Side-chain replacements in a nanobody against a macroglobulin domain

The binder covers a patch of β-strands and adjoining loops on a macroglobulin domain-containing protein from a Thorarchaeota archaeon. This surface mixes hydrophobic side chains with aspartates, serines and a lysine. The binder is a nanobody, which approaches it mainly with its three CDR loops. All structures and binding effects described here are computed predictions, not measurements.

Target sequence: MYEESYLKSELAPGSNSKKMFVDALDVVTSYKDKQQHLKLAVSVSDLAGYPVFETGVELVIDSPDGTKFSLKGETDPFGIAYFELKNIRRGRWEVVVFNVDHPDYKCATAEGCKSWSIKYV

Starting nanobody: QVQLVESVGGLVQPGDSLRLSCAASGPPVIPKVMAWFRQVPGKEREFVSHIGAGGFTNYADSVEGRFTISRDSAKRTVYLQMNTLAPEDTAAYYCAAARRLRDGTIYESAYDSWGQGTLVTVSS

Predicted complex (target, then binder):
């Protein structure tokens, strides 16, 4: 079963831009090989709820020791970009979707592509 | 709006297993989060498990290690495999879905679509 048929929700003829938004930021801890890992997923969809494939996603991460760094990824055919931080320390982790970019889509609103989460590990 | 239909539950004995399914239907939206809640008569509905947009799972402490949530490849059907069932697991089980993931995925308010519920009875 392939996903091509789910991309039929088009805007009216005459629209020069398609709109997208971040509709999920999924952040969980995972325990493997006696280590904690942070697994992250960002979901990008159009206004009808269909996935937006090949969208660039940049996260900014605040670690418990105050270190700030970024992660970059791209959405898959289900509109999901996956990230993982391995062997993380305990404490307060903050995740911010910093940038979402696609050649054919624009964020529906300034807030529509903003998302953040705080996780205590 | 997404419609959710749970499988038929059942009457089982302690130690038995049972698998519930919940199918989402309705164009064109694929739910980003699907979950199971349960309600013991006379108590408030409580979180059991969810599977998020990225396929990440979470469980209530009372069922972790015994129950497993999973989802089919089309992301429209969620399953709850319930092993080592005990009388305390007797409840109406509800499937829930959210189009967009928000804070508080363990809370009812995070979910915008609900099934009608299916009864699971574990004899005492």
């Amino acid at each position: 079963m392939y996903e091509e048929s789910y991309l039929k929700s088009e805007l009216a003829p005459g629209s020069n831009s398609k709109k997208m938004f971040v509709d999920a930021l999924d952040v969980v801890t995972s325990y493997k090989d006696k280590q904690q890992h942070l697994k992250l997923a960002v979901s990008v969809s159009d206004l009808a709820g269909y996935p937006v494939f090949e969208t660039g996603v940049e996260l900014v991460i605040d670690s418990p020791d105050g270190t700030k760094f970024s992660l970059k990824g791209e959405t898959d055919p289900f509109g999901i970009a996956y990230f993982e931080l391995k062997n993380i320390r305990r404490g307060r982790w903050e995740v911010v979707v910093f940038n979402v970019d696609h050649p054919d889509y624009k964020c529906a609103t300034a807030e529509g592509c903003k998302s953040w989460s705080i996780k205590y590990v | 709006q997404v419609q959710l239909v749970e499988s038929v539950g059942g009457l089982v004995q302690p130690g038995d297993s049972l698998r519930l399914s919940c199918a989402a239907s309705g164009p064109p939206v694929i739910p980003k989060v699907m979950a199971w809640f349960r309600q013991v008569p006379g108590k408030e509905r409580e979180f059991v498990s969810h599977i998020g947009a990225g396929g990440f799972t979470n469980y209530a402490d009372s069922v972790e290690g015994r129950f497993t949530i999973s989802r089919d490849s089309a992301k429209r059907t969620v399953y709850l495999q319930m092993n080592t069932l005990a009388p305390e697991d007797t409840a109406a089980y509800y499937c829930a879905a959210a189009r967009r993931l928000r804070d508080g995925t363990i809370y009812e308010s995070a979910y915008d679509s609900w099934g009608q519920g299916t009864l699971v009875t574990v004899s005492s």

Residues are numbered sequentially along each chain, not by an antibody scheme. Every replacement is made in the nanobody, on the running best, which at first is the starting sequence.

1. Q: What is the net effect on binding of the CDR1 replacement K32N? A: A large predicted loss. K32 lies against the target's D23, forms a salt bridge with it, and hydrogen-bonds to the target's S43 and S45. With asparagine, the nanobody cannot be placed reliably on the target. The shorter, neutral side chain cannot make the salt bridge and probably falls short of the serines. K32 stays.

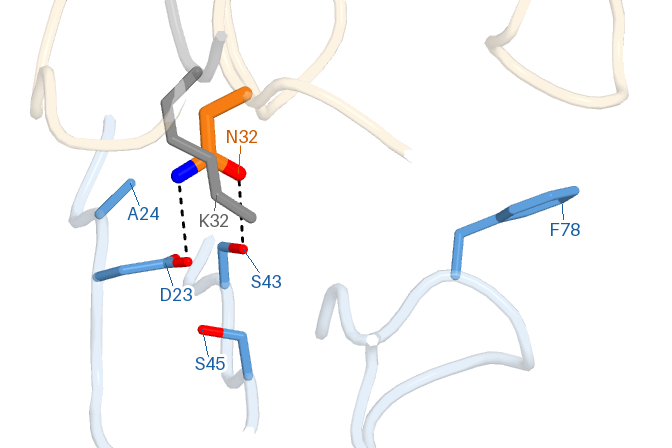
K32N near target residues D23, S43 and S45, with the old side chain in gray, the new one in orange and the target's residues in blue. Dashes in these pictures mark polar contacts in a single prediction; the text goes by what most predictions agree on, which may be fewer bonds.

2. Q: Is binding better after F56G in CDR2, or not? A: Not. It is predicted to be far worse. The ring of F56 rests on a patch formed by the target's D26, V28, K39, L40, A41 and Y82. Glycine has no side chain to cover that surface, which probably explains why no dependable complex emerges. F56 stays.

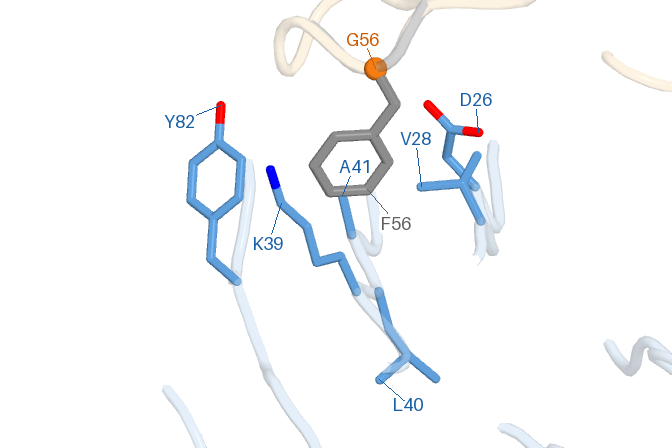
F56G, laid onto the earlier design's pose, with target residues D26, V28, K39, L40, A41 and Y82.

3. Q: How do P28S in CDR1 and R100N in CDR3 alter the way the binder recognises the target? A: Predicted recognition is about the same. S28 gives up the proline's contact with the target's Y50. R100 lies against the target's F21 and D23 and hydrogen-bonds to the V22 backbone, whereas N100 only grazes these residues. The binder's K32 also stops packing against D23. New contacts may compensate: binder V29 meets target G49 and Y50, and the backbone of binder A53 bonds to target D26. Neither replacement is kept.

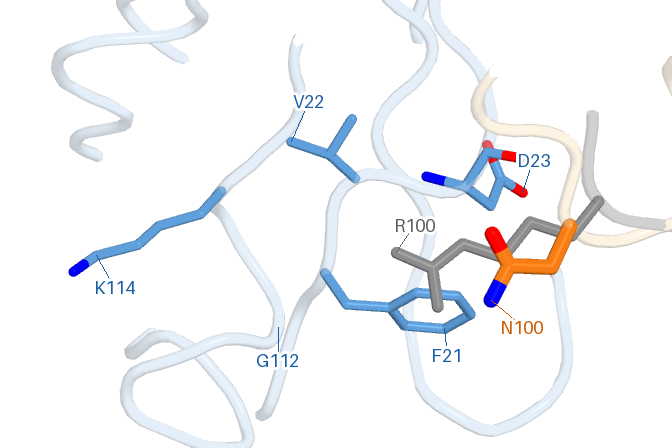
R100N beside target residues F21, V22 and D23.

4. Q: Does the design with F56I and the CDR3 replacement R99F bind less well than the running best? A: Yes, far less well in the prediction. F56 has broad contact around the target's V28, A41 and Y82, while R99 only brushes the target's D23. The new design has no trustworthy placement, so its contacts cannot be compared, and this pair alone cannot show which replacement does the harm. Both are dropped.

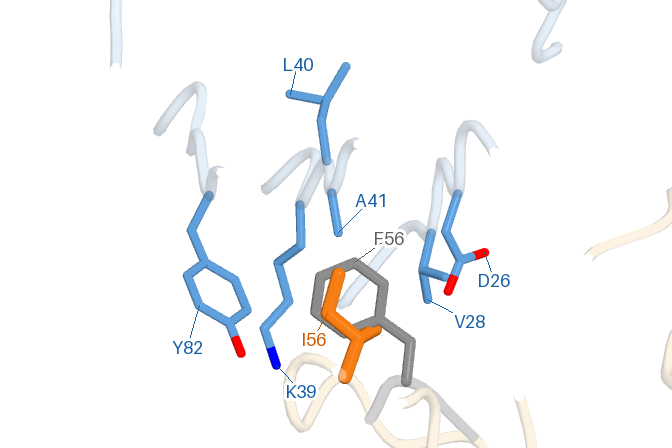
F56I among target residues D26, V28, K39, L40, A41 and Y82.

5. Q: Does G52K in CDR2 leave binding unchanged? A: No, predicted binding goes down sharply. G52 makes only faint contact with the target's D26. A lysine might seem a natural partner for that aspartate, but the design settles into no convincing complex. There may be too little room for a long side chain, or the loop may need glycine's flexibility. G52 stays.

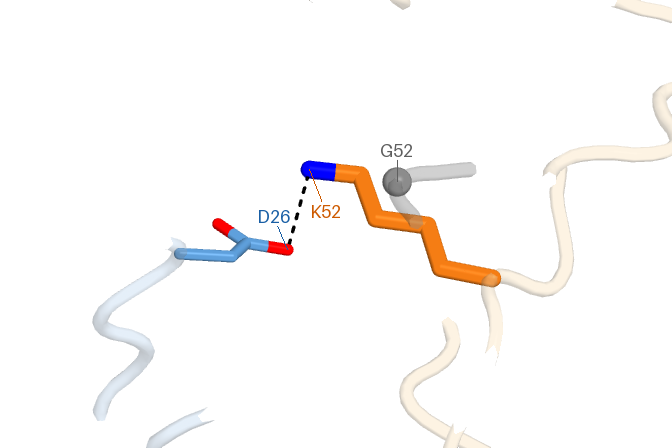
G52K next to target residue D26.

6. Q: What is the net effect of making R99K and L101F together in CDR3? A: A net gain in predicted binding. K99, like the arginine, just grazes the target's D23. L101 leans on the target's A24 and forms a backbone-to-backbone hydrogen bond with D23. F101 keeps that bond, adds a similar one with the target's L25, and rests against its D26 instead of A24. This suggests better pairing with the target's strand, although neither replacement is tested alone. The design becomes the running best.

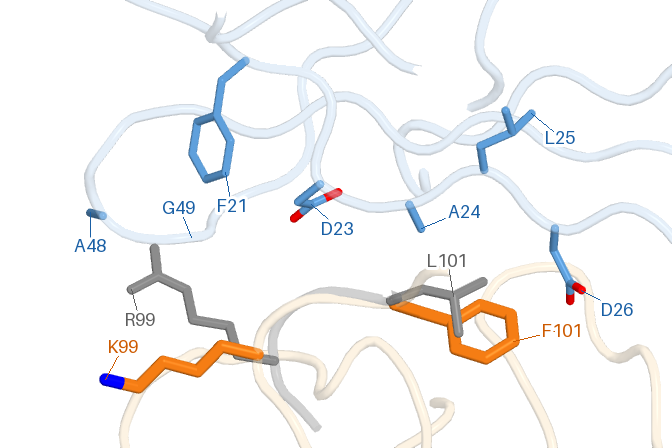
L101F and R99K with target residues including D23, A24, L25 and D26.

7. Q: Is binding better after K99F, or not? A: Not. The modelled binding is much worse. Lysine and phenylalanine both make only marginal contact with the target's D23, though the binder's neighbouring R100 loses its packing against the target's F21. These small changes do not readily explain so large a drop. K99 stays.

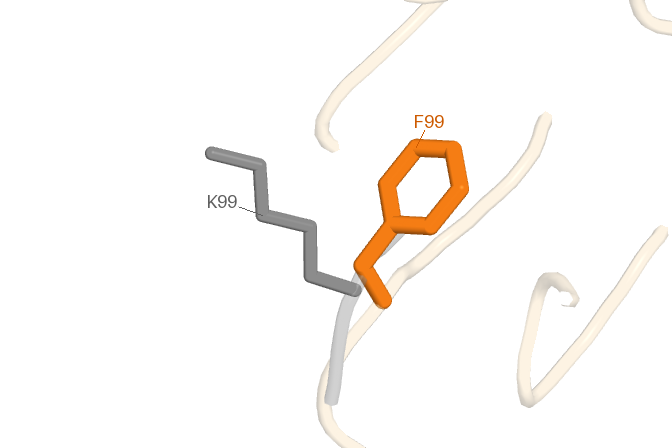
K99F, with no target residue close enough to be drawn.

8. Q: How does R102F in CDR3 alter recognition of the target? A: Recognition is predicted to improve. R102 only skims the target's L25 and W116, whereas F102 settles against its Y2, V22, D23, A24, L25 and S115. Much of this patch is nonpolar, so it probably suits a flat, hydrophobic ring better than a flexible, charged side chain. F102 joins the running best.

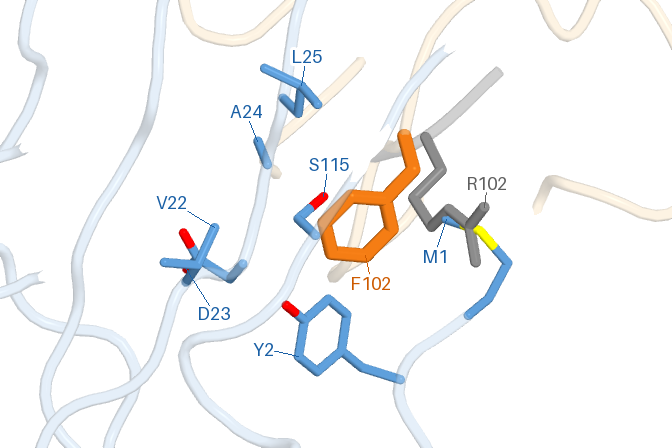
R102F with target residues Y2, V22, D23, A24, L25 and S115.

9. Q: Does the F102L design bind the target less well than the running best? A: Yes, it is expected to bind far less well. The ring's broad packing shrinks to light contact with the target's A24, L25 and S115. Elsewhere, binder V29 leaves target G49, and the binder's framework residue K75 leaves target F78. Being hydrophobic is apparently not enough here, as leucine seems to lack the reach and flat face needed to cover the patch. F102 stays.

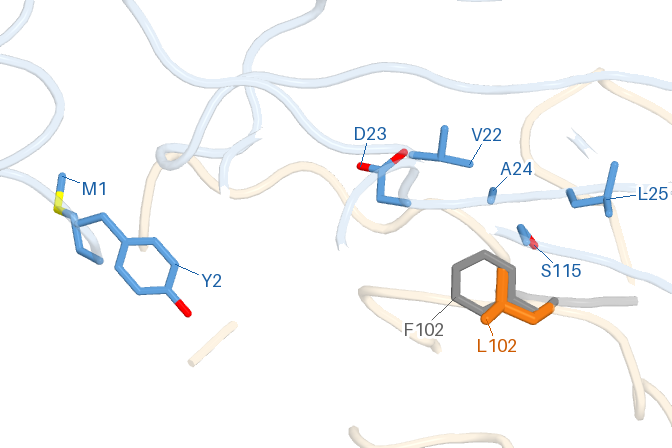
F102L with target residues Y2, V22, D23, A24, L25 and S115.

10. Q: Does G55Y in CDR2 leave binding unchanged? A: No, computed binding falls steeply. G55 has no lasting contact with the target, and tyrosine adds only a glancing one with the target's Y82, while binder V29 loses its contact with target G49. The contacts say little about the size of the loss. Glycine may allow a loop shape that positions the adjacent F56. G55 stays.

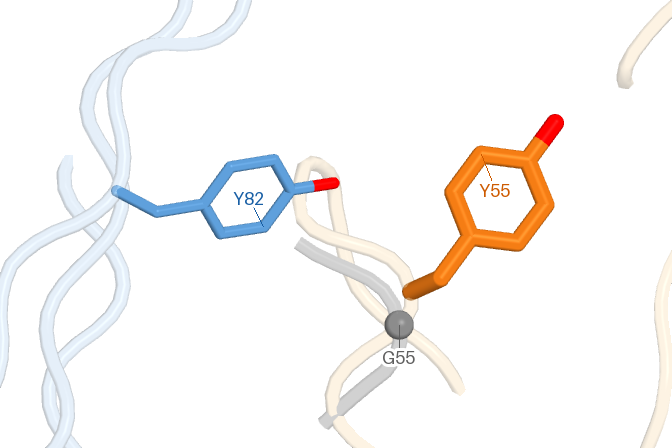
G55Y near target residue Y82.

11. Q: What is the net effect of the CDR3 replacements D103L and D112N? A: A large net loss in predicted binding. D103 pairs its backbone with that of the target's L25 and hydrogen-bonds to the target's S117, while L103 merely brushes S117. Position 112 has no stable target contact in either form. The nanobody shifts, and its P28, K32 and K75 lose contacts with the target's Y50, S45 and F78, respectively. The lost bonds at 103 are a plausible cause, but D112N may contribute. Both replacements are dropped.

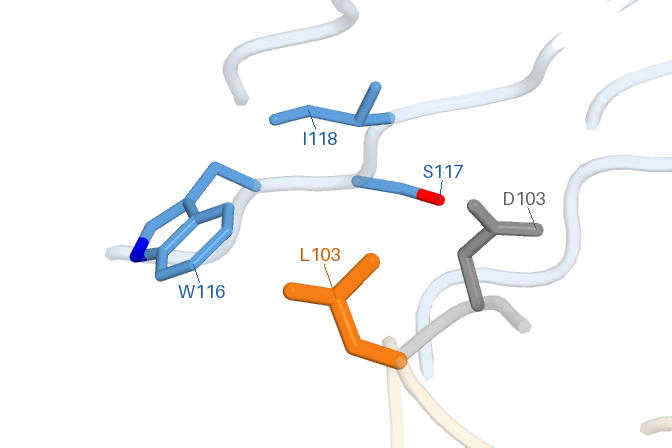
D103L, with the old binder laid onto the new pose, beside target residues W116, S117 and I118.

12. Q: Is binding better after K99E, or not? A: Not. It is worse in the prediction. K99 lightly touches the target's E4 and D23, and E99 grazes only D23. Packing is also lost between binder K75 and target F78, and between binder F102 and target L25. A negative charge near these acidic residues may be unfavourable, though such repulsion cannot explain the earlier result with phenylalanine. K99 stays.

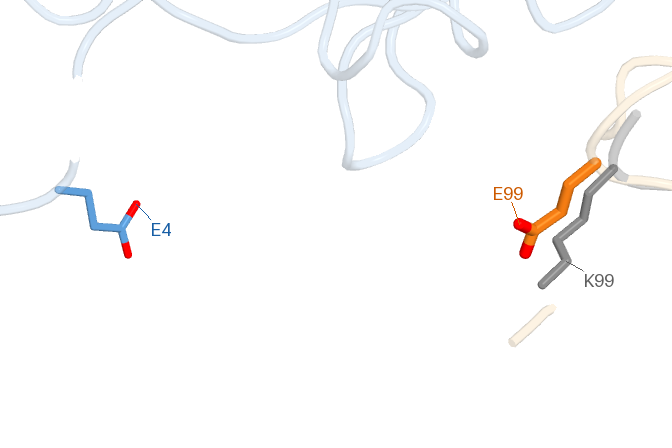
K99E near target residue E4.

13. Q: How does F56I, made on its own, alter recognition? A: Modelled recognition worsens greatly. Isoleucine still sits against the target's V28, K39, L40 and A41, but loses the ring's contacts with D26 and Y82. The binder's P28, V29 and K75 also come away from the target's Y50, G49 and F78, respectively. A smaller, branched side chain seems unable to span this site, which may unsettle the rest of the interface. F56 stays.

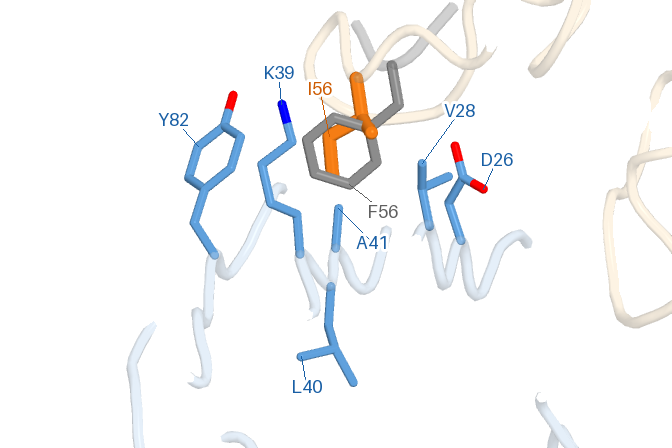
F56I against target residues D26, V28, K39, L40, A41 and Y82.

14. Q: Does the K99Y design bind less well than the running best? A: No, it is predicted to bind about as well. Tyrosine keeps the faint contact with the target's D23 but not with its E4. Binder V29 leaves target G49, and the backbone of binder G54 loses its hydrogen bond to target Y82. Position 99 evidently can do without a positive charge and can hold a ring. The contacts do not explain why tyrosine is tolerated when phenylalanine is not. The running best keeps K99.

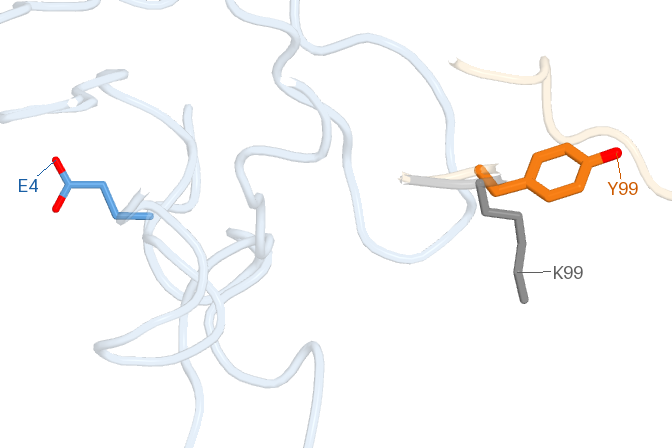
K99Y near target residue E4.

15. Q: Do F102R and D103T together leave binding unchanged? A: No, predicted binding goes down a long way. Arginine trades the ring's extensive packing for slight contact with the target's L25, S115 and W116. T103 hydrogen-bonds to the backbone of the target's V27, but lacks the aspartate's bonds to L25 and S117. Design 8 suggests that returning to arginine accounts for some of the loss, while the share due to D103T is unknown. Neither is kept.

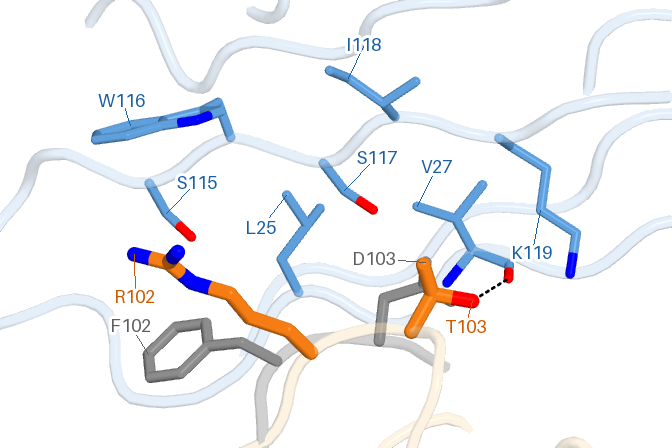
F102R and D103T with target residues L25, V27, S115, W116 and S117.

16. Q: What is the net effect when the running best is given P28I? A: Essentially no net effect is predicted. P28 rests on the target's Y50, whereas isoleucine makes no persistent contact with the target. As in design 3, losing this contact comes with little overall change, which suggests that it is peripheral. P28 stays.

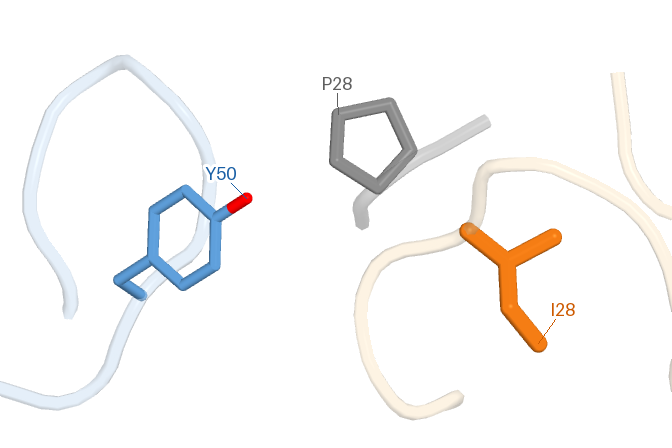
P28I beside target residue Y50.

17. Q: Is binding better after F101H, or not? A: Better, yes, according to the prediction. Both residues make backbone hydrogen bonds with the target's D23 and L25. In the running best, F101 no longer packs against the target's D26, and histidine restores that contact. Its smaller, polar ring may be a better neighbour for an aspartate. The gain comes even though binder V29 leaves target G49 and binder K32 loses its bond to target S45. H101 is carried forward.

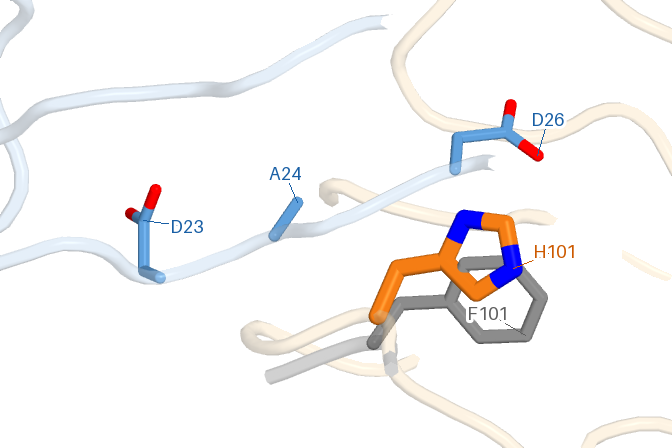
F101H with target residues D23, A24 and D26.

18. Q: How does F56Q alter the way the binder recognises the target? A: Predicted recognition becomes far worse. F56 covers the site around the target's V28, A41 and Y82, and with glutamine no reliable bound arrangement is found. A flexible, polar amide is probably a poor substitute for the broad nonpolar ring, which neither glycine nor isoleucine can replace either. F56 stays.

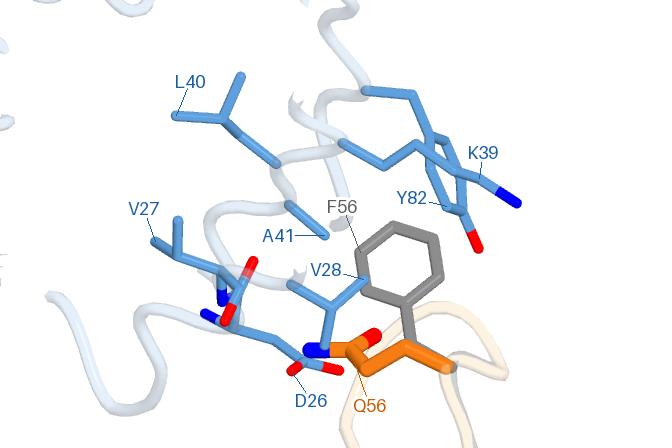
F56Q, laid onto the earlier design's pose, with target residues D26, V28, K39, L40, A41 and Y82.

The best overall is design 17, which carries R99K, L101H and R102F. It is predicted to bind far better than the starting nanobody, and its interface is modelled with confidence.

Final sequence: QVQLVESVGGLVQPGDSLRLSCAASGPPVIPKVMAWFRQVPGKEREFVSHIGAGGFTNYADSVEGRFTISRDSAKRTVYLQMNTLAPEDTAAYYCAAAKRHFDGTIYESAYDSWGQGTLVTVSS

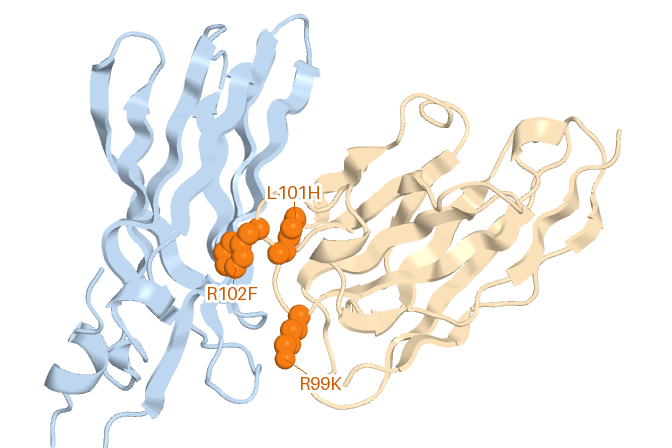
The whole final complex, with the target in pale blue, the binder in pale orange and the side chains that differ from the start as orange spheres.

Against this target, the predictions favour a binder with two aromatic anchors. F56 spans the target's D26, V28, K39, L40, A41 and Y82, while F102 covers its V22 to L25 and S115. They also favour a lysine at binder position 32, forming a salt bridge with the target's D23, and a backbone at 101 that pairs with the target's D23 and L25. Histidine, lying against D26, is the best side chain tried there. In support, the backbones of binder A53 and G54 bond to target D26, binder K75 rests on target F78, and binder D103 bonds to target S117. That aspartate seems worth keeping, although it is never replaced alone.

The predictions argue against smaller aliphatic or polar side chains at either anchor, a short neutral one at 32, and bulky ones in place of G52 or G55. Position 99 hardly meets the target, yet it disfavours phenylalanine and glutamate while accepting lysine or tyrosine. Position 28 appears more forgiving, as its contact with the target's Y50 can be lost at little predicted cost.